Engineer: The target is the molybdopterin synthase sulfur carrier subunit from Fungi incertae sedis.

Target sequence: MPHFTVLYFASAKDAAKAESEKLDWSSGIDAAALTRLLVQLHPELDQVLKTSMFAVNMEYMDQDQSWTVQPGDEVAVIPPVSGG

Starting nanobody, numbered sequentially along the chain: QVQLQESGGGLVQAGGSLRLSCAASGHIDSDYVFGWFRQAPGKEREFVGAIRWSSGVTSYADSVKDRFTISRDNAKNTVYLEMNNLKPEDTAVYYCAAGGDYLLGGRQPGAYDYWGQGTQVTVSS

Backbone model:
Amino acid sequence: MPHFTVLYFASAKDAAKAESEKLDWSSGIDAAALTRLLVQLHPELDQVLKTSMFAVNMEYMDQDQSWTVQPGDEVAVIPPVSGG
Amino acid sequence: QVQLQESGGGLVQAGGSLRLSCAASGHIDSDYVFGWFRQAPGKEREFVGAIRWSSGVTSYADSVKDRFTISRDNAKNTVYLEMNNLKPEDTAVYYCAAGGDYLLGGRQPGAYDYWGQGTQVTVSS
């Protein structure tokens, strides 16, 4: 079964109660679909994801950039940096 | 602290292949990203590709995406750059870099804390 990995940073780590998670891959997982899946798995991520960015394989994804998850991808959930 | 040493550079004919090595000594944090950069005479240092140490996940500059492969061997503390179908425009000094900032460690040279001394790759036509 193909998989991909989600990495959780900062408040996303707290909301997911994990630093990483291996998920089953299926075709058609775009940013919106991934958001829904992650909120379904971790309801506390709902608020965090509203202001978070995704990075796929160490590359930030712009808000308007079209992308889908591929098998073996590493998708990072990156909330905004507060204070600093 | 990490020290990096590149090797494997040389002269190769266009269409040929080379494999560069970046041997790391010292403590490698699992969160480190290793990057390959290159600098041709009279040009700025250019991103080639990167690999996350723990996962082996890679990212590449568009210009090399179908021709270059980055890998690592955790047991040997070594990162590799396999370059295939080389072109004269690939001629440059190639640098290995390492840093701990996952989010900045892709394409920006300033995100990397440690650098090797570079190895020359020359591709003849």

Analyst: All structures and binding changes here are computed, not measured, and reflect how a structure prediction model rates each variant's interface.

Engineer: What does V57I/L103R do to the binder?

Analyst: It comes out level in the prediction, so the starting sequence remains the working design. In CDR2, isoleucine rests against target N57 and E74 as valine did. In CDR3, arginine replaces leucine against target I78, perhaps using the nonpolar stretch of its side chain.

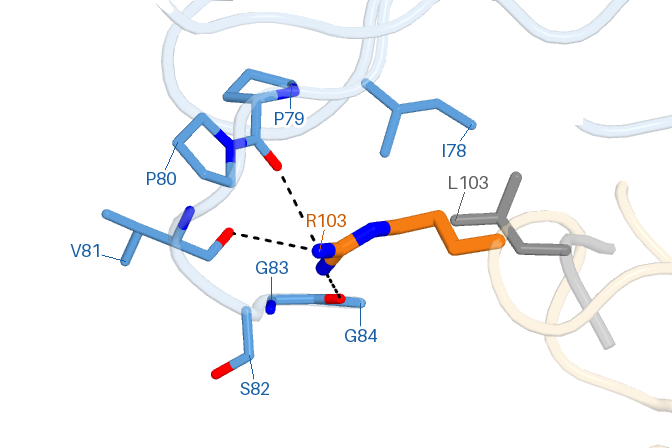
L103R near target I78 and V81, with the old side chain gray, the new one orange and target residues blue. These views use one predicted model apiece and draw its polar contacts as dashes; the discussion ignores those that don't recur across predictions.

Engineer: And I51V/V57F/T58D, all in CDR2?

Analyst: That mutant scores below the working design, and the model cannot place it reliably. Binder I51 and T58 only grazed the target, while V57 sat against target N57 and E74. A bulky ring or a new acid near that glutamate may fit poorly.

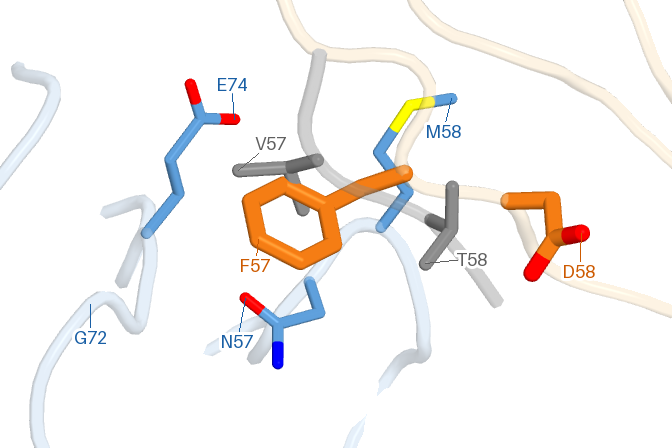
V57F and T58D with target N57, M58 and E74.

Engineer: How about A50V/S59K/L103K?

Analyst: A predicted loss, with no dependable binding geometry. Binder A50 and S59 lay at the edge of target M58, and L103 leaned on target I78. Larger residues might crowd the CDR2 side, but no single change can be blamed.

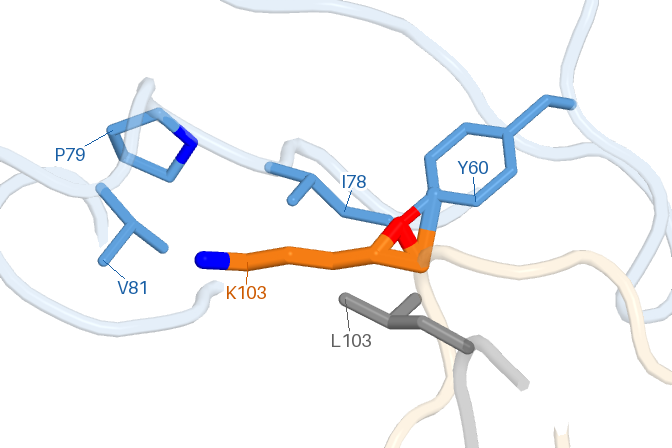
L103K with target Y60, I78 and V81.

Engineer: What happens with R52E/S59F/Y102K?

Analyst: It is less likely to bind, by the model, and its placement is uncertain. Binder R52 formed a salt bridge with target E74, which a glutamate would be expected to repel. Binder Y102 covered target L7, F9, M58 and A76, a nonpolar patch ill suited to lysine's charge.

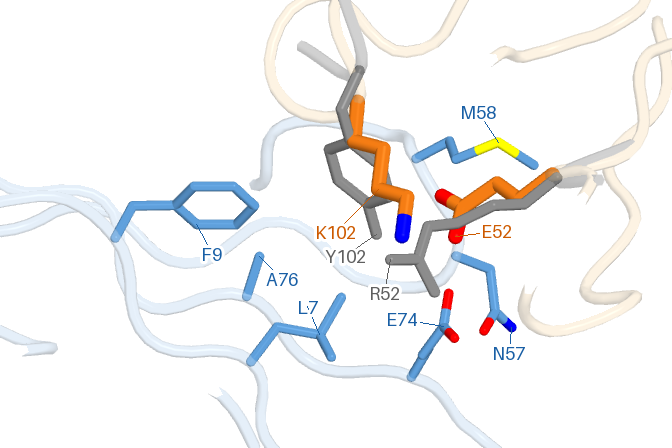
Y102K and R52E, laid onto the earlier design's pose, with target F9, M58 and E74.

Engineer: What about V57G/T58Y?

Analyst: This one falls behind in the prediction, without a trustworthy pose. Glycine removes the side chain that met target N57 and E74 and may loosen CDR2, while tyrosine adds bulk where threonine hardly reached the target.

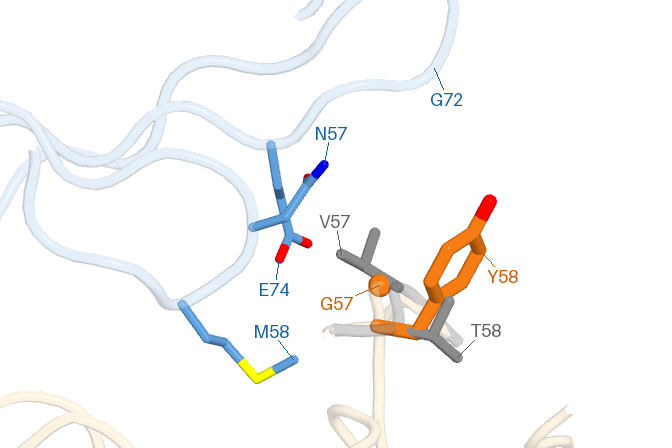
V57G and T58Y, laid onto the earlier design's pose, with target N57, M58 and E74.

Engineer: How does S55I/Y102F fare?

Analyst: It scores below the working design, and the model is unsure where it sits. Both changes remove a hydroxyl. Binder S55 used its hydroxyl to hydrogen-bond to target E74, which isoleucine cannot do, though the loss on Y102 may matter too.

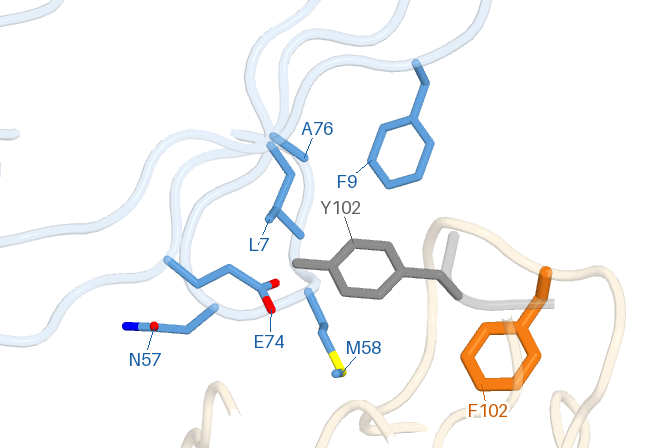
Y102F with target L7, F9, M58 and A76.

Engineer: And I51L/T58S/Y102N?

Analyst: The model rates it less likely to bind and settles on no clear arrangement. The CDR2 changes are conservative and peripheral. The likelier cause is trading the ring of binder Y102 for a small polar amide over the target's nonpolar patch.

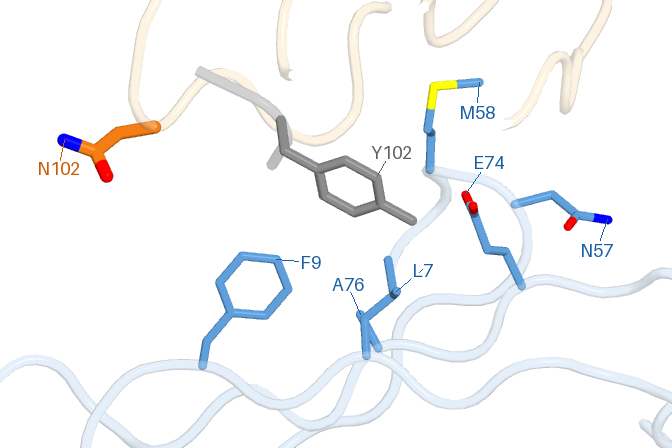
Y102N, laid onto the earlier design's pose, with target L7, F9, M58 and A76.

Engineer: What does G105R/G106V do in CDR3?

Analyst: It brings a large predicted gain and becomes the working design. Neither glycine held a lasting contact, whereas R105 now lies against target Y60 and V106 against target M58. Arginine suits an aromatic face, valine suits methionine, and replacing glycines may stiffen the loop. Binder Y102 also gains a backbone hydrogen bond to target Y60, while binder R52 loses its packing against target E74.

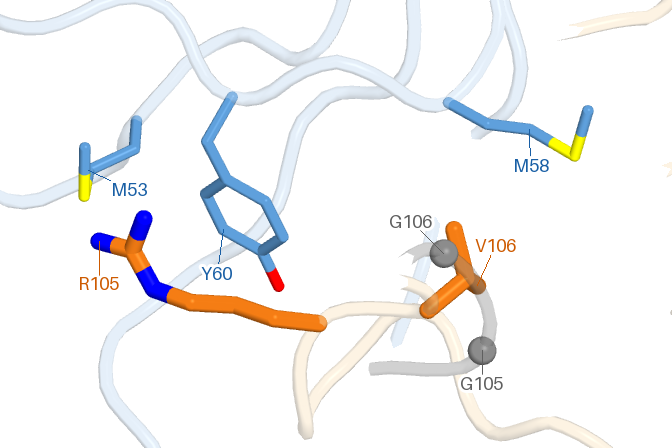
G105R and G106V with target M58 and Y60, the old binder laid onto the new pose.

Engineer: How about G100D/D101Y/L103F, in the same loop?

Analyst: It comes out far ahead in the prediction, and all three changes carry forward. Binder position 100 stays out of contact. Position 101 goes from an unengaged aspartate to a tyrosine that covers target F9, M58 and A76 and hydrogen-bonds to the M58 backbone. Position 103 moves from target F9 and I78 to V81.

Binder Y102 shifts too, giving up target L7, M58 and Y60 to touch A10 and hydrogen-bond to the backbone of P79 and P80. The tyrosines seem to share out a wider surface, though the credit belongs to the changes together.

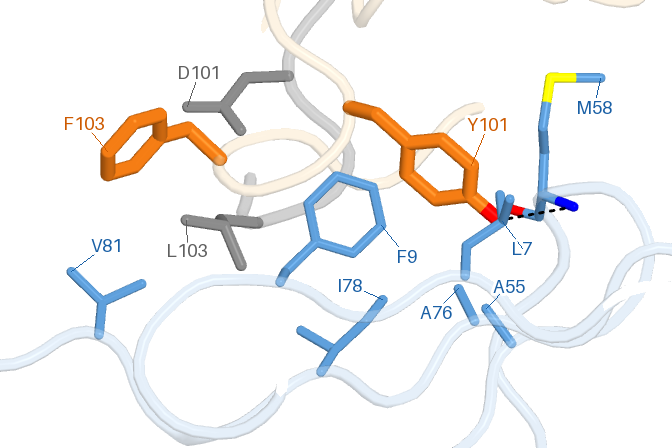
D101Y and L103F with target F9, M58, A76 and V81.

Engineer: What about R105V/R107H?

Analyst: A predicted loss. Valine scarcely reaches target Y60, where binder R105 lay. Histidine keeps a hydrogen bond to target E59 but loses the salt bridge and packing of binder R107. Length and charge probably both help here.

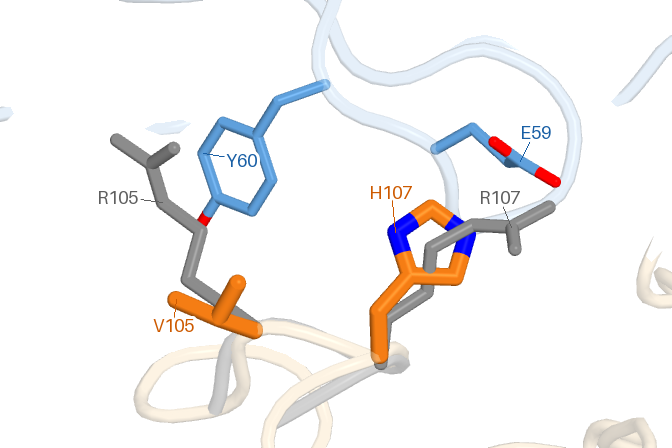
R107H and R105V with target E59 and Y60.

Engineer: And F103Y/R105G/V106A?

Analyst: It scores far below the working design. Y103 keeps target V81 and adds I78, and new backbone hydrogen bonds form to target M58 and Y60. But glycine only brushes target Y60, alanine offers M58 less surface, and binder S59 and Y102 lose target E59 and A10, respectively. Backbone bonds apparently do not make up for the missing side chains.

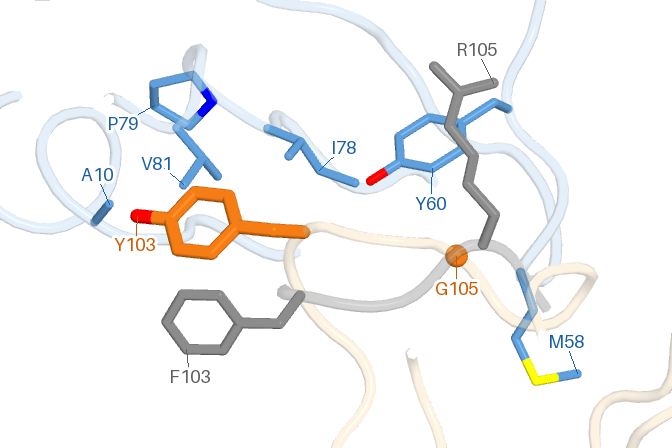
F103Y and R105G with target M58, Y60, I78 and V81.

Engineer: What does F103T/R105V/V106I give?

Analyst: A mutant less likely to bind, by the model. Isoleucine keeps target M58 and adds E59, but threonine and valine nearly lose target V81 and Y60, probably for lack of reach. Binder A50 and S59 also stop resting against target M58 and E59, respectively.

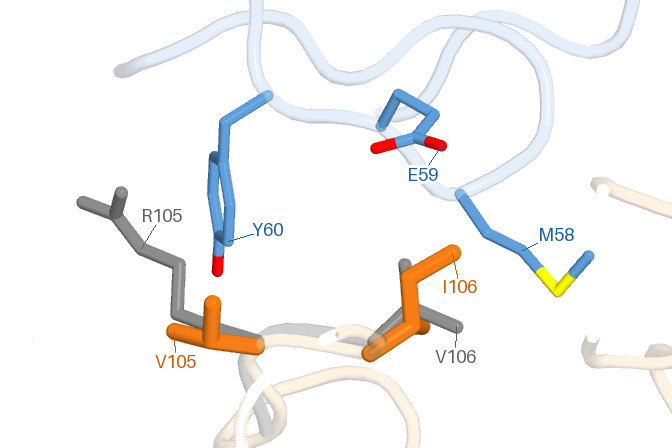
V106I and R105V with target M58, E59 and Y60.

Engineer: How does V57I/Y101F do?

Analyst: It lands far behind in the prediction. I57 keeps valine's contacts, and F101 still covers target F9, M58 and A76, but the hydrogen bond to the M58 backbone is gone. Binder A50 and R52 also lose target M58 and L7, respectively. Since V57I appeared in a neutral mutant earlier, the missing hydroxyl is the main suspect.

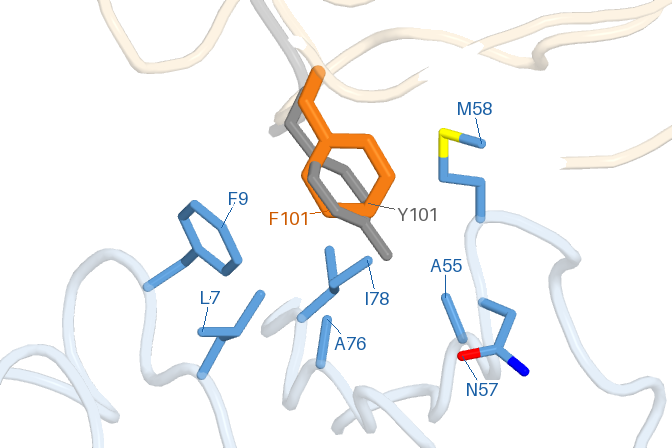
Y101F with target F9, M58 and A76.

Engineer: And F103Y/A111S?

Analyst: It scores above the working design and takes its place. Tyrosine sits against target V81 just as phenylalanine did, and binder position 111 makes no lasting contact before or after. The contacts do not explain the gain.

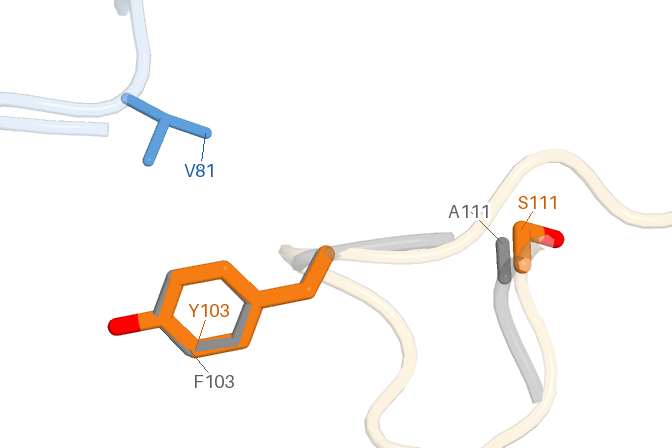
F103Y and A111S with target V81.

Engineer: What about V57I/Y101W?

Analyst: The model predicts a loss. I57 again matches valine's contacts. Tryptophan spreads further, adding target A55 and Y60, but lacks tyrosine's bond to the M58 backbone. Binder R52 regains packing against target E74, while binder D31 loses target F9 and Y102 loses its packing against P79. A larger ring seems no substitute for the hydroxyl.

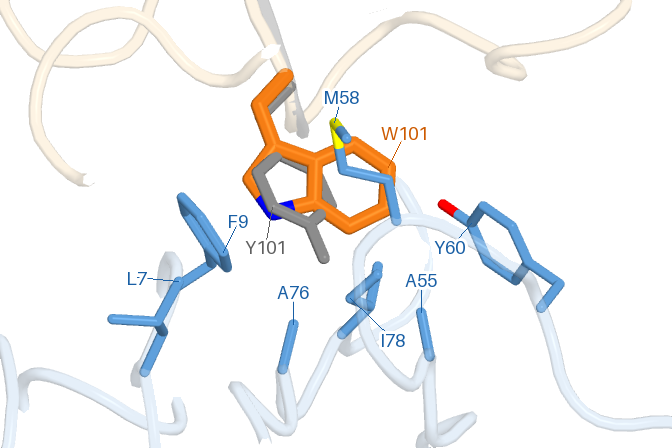
Y101W with target F9, A55, M58, Y60 and A76.

Engineer: How about A50M/R105F/R107K?

Analyst: It is much less likely to bind, by the model, which finds no reliable placement. Methionine may crowd target M58, where the small binder A50 fitted. The arginines that met target Y60 and E59 are also gone, so the causes cannot be separated.

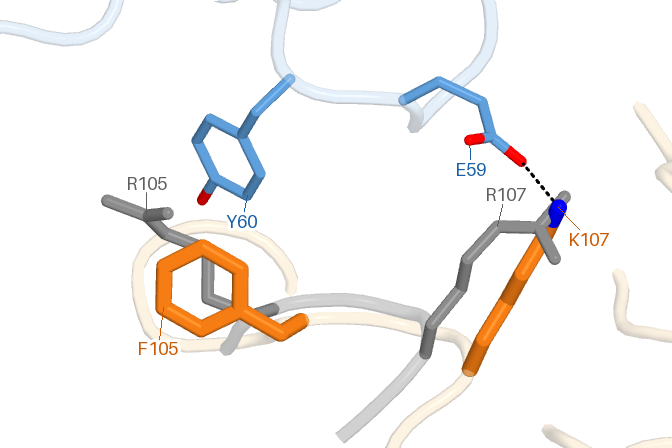
R105F and R107K with target E59 and Y60.

Engineer: What happens with Y101R/R105D/R107L?

Analyst: A large predicted loss, with the pose left uncertain. Arginine would bring charge to the nonpolar patch around target F9. Aspartate replaces the long side chain against target Y60, and leucine cannot form a salt bridge with target E59.

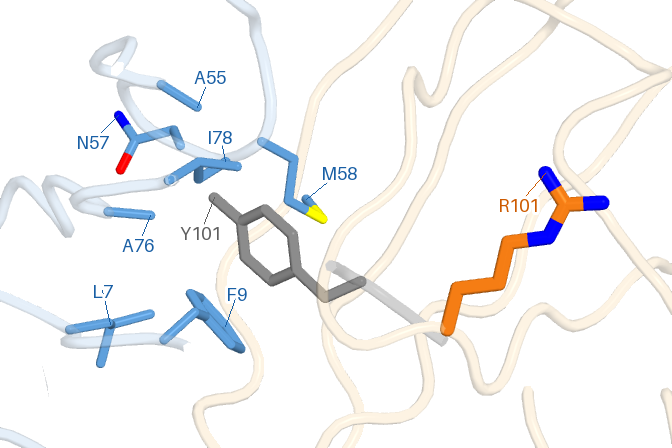
Y101R, laid onto the earlier design's pose, with target F9, M58 and A76.

Engineer: And S55A/T58E in CDR2?

Analyst: It comes out behind in the prediction. Alanine loses serine's hydrogen bond to target E74, and glutamate, like threonine, only skims target N57 and M58. Binder R52 and Y101 gain packing against target E74 and L7, respectively, but the lost bond or the extra acid near an acidic surface may outweigh that.

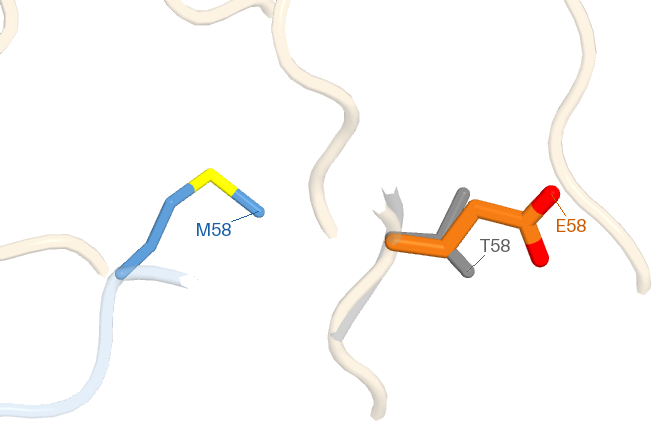
T58E with target M58.

Engineer: What does S55F/S59N/Y101L do?

Analyst: It scores far below the working design. F55 trades the hydrogen bond to target E74 for packing against T5, L7 and E74. N59 still hydrogen-bonds to target E59 and adds the N57 backbone. L101 keeps target F9 and M58 but loses A76 and the backbone bond. Despite other new contacts from binder R52 and Y102, the lost hydroxyl bonds plausibly dominate.

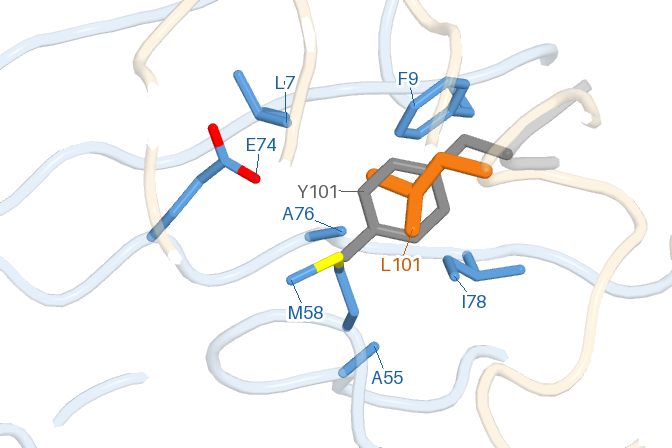
Y101L with target F9, M58 and A76.

Engineer: Which design is best overall?

Analyst: The one carrying G100D/D101Y/L103Y/G105R/G106V/A111S, all in CDR3. It comes out far ahead of the start in the prediction, with a confidently modelled interface.

Final sequence: QVQLQESGGGLVQAGGSLRLSCAASGHIDSDYVFGWFRQAPGKEREFVGAIRWSSGVTSYADSVKDRFTISRDNAKNTVYLEMNNLKPEDTAVYYCAAGDYYYLRVRQPGSYDYWGQGTQVTVSS

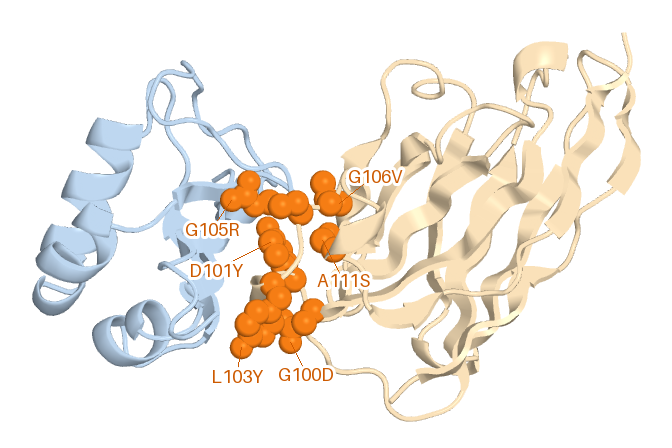
The whole final complex, with the target pale blue, the binder pale orange and side chains that differ from the start as orange spheres.

Engineer: What does this target want from a binder?

Analyst: The predictions favor aromatic cover for its nonpolar strands, anchored by hydrogen bonds. Binder Y101 covers target F9, M58 and A76 while bonding to the M58 backbone. Binder Y102 spans target F9, A10 and I78 and bonds to the backbone of P79 and P80, and a ring at binder 103 meets target V81. Small nonpolar residues, binder V33, A50 and V106, surround target M58, and binder R105 reaches target Y60.

For the target's acids, the predictions favor arginines and serines: binder R52 and S55 at E74, and binder R107 and S59 at E59. They disfavor mutants that replace either tyrosine at 101 or 102, remove the hydroxyl at 55, shorten 105 or give up the salt bridges. Because the changes came in groups, each single-position preference remains an inference.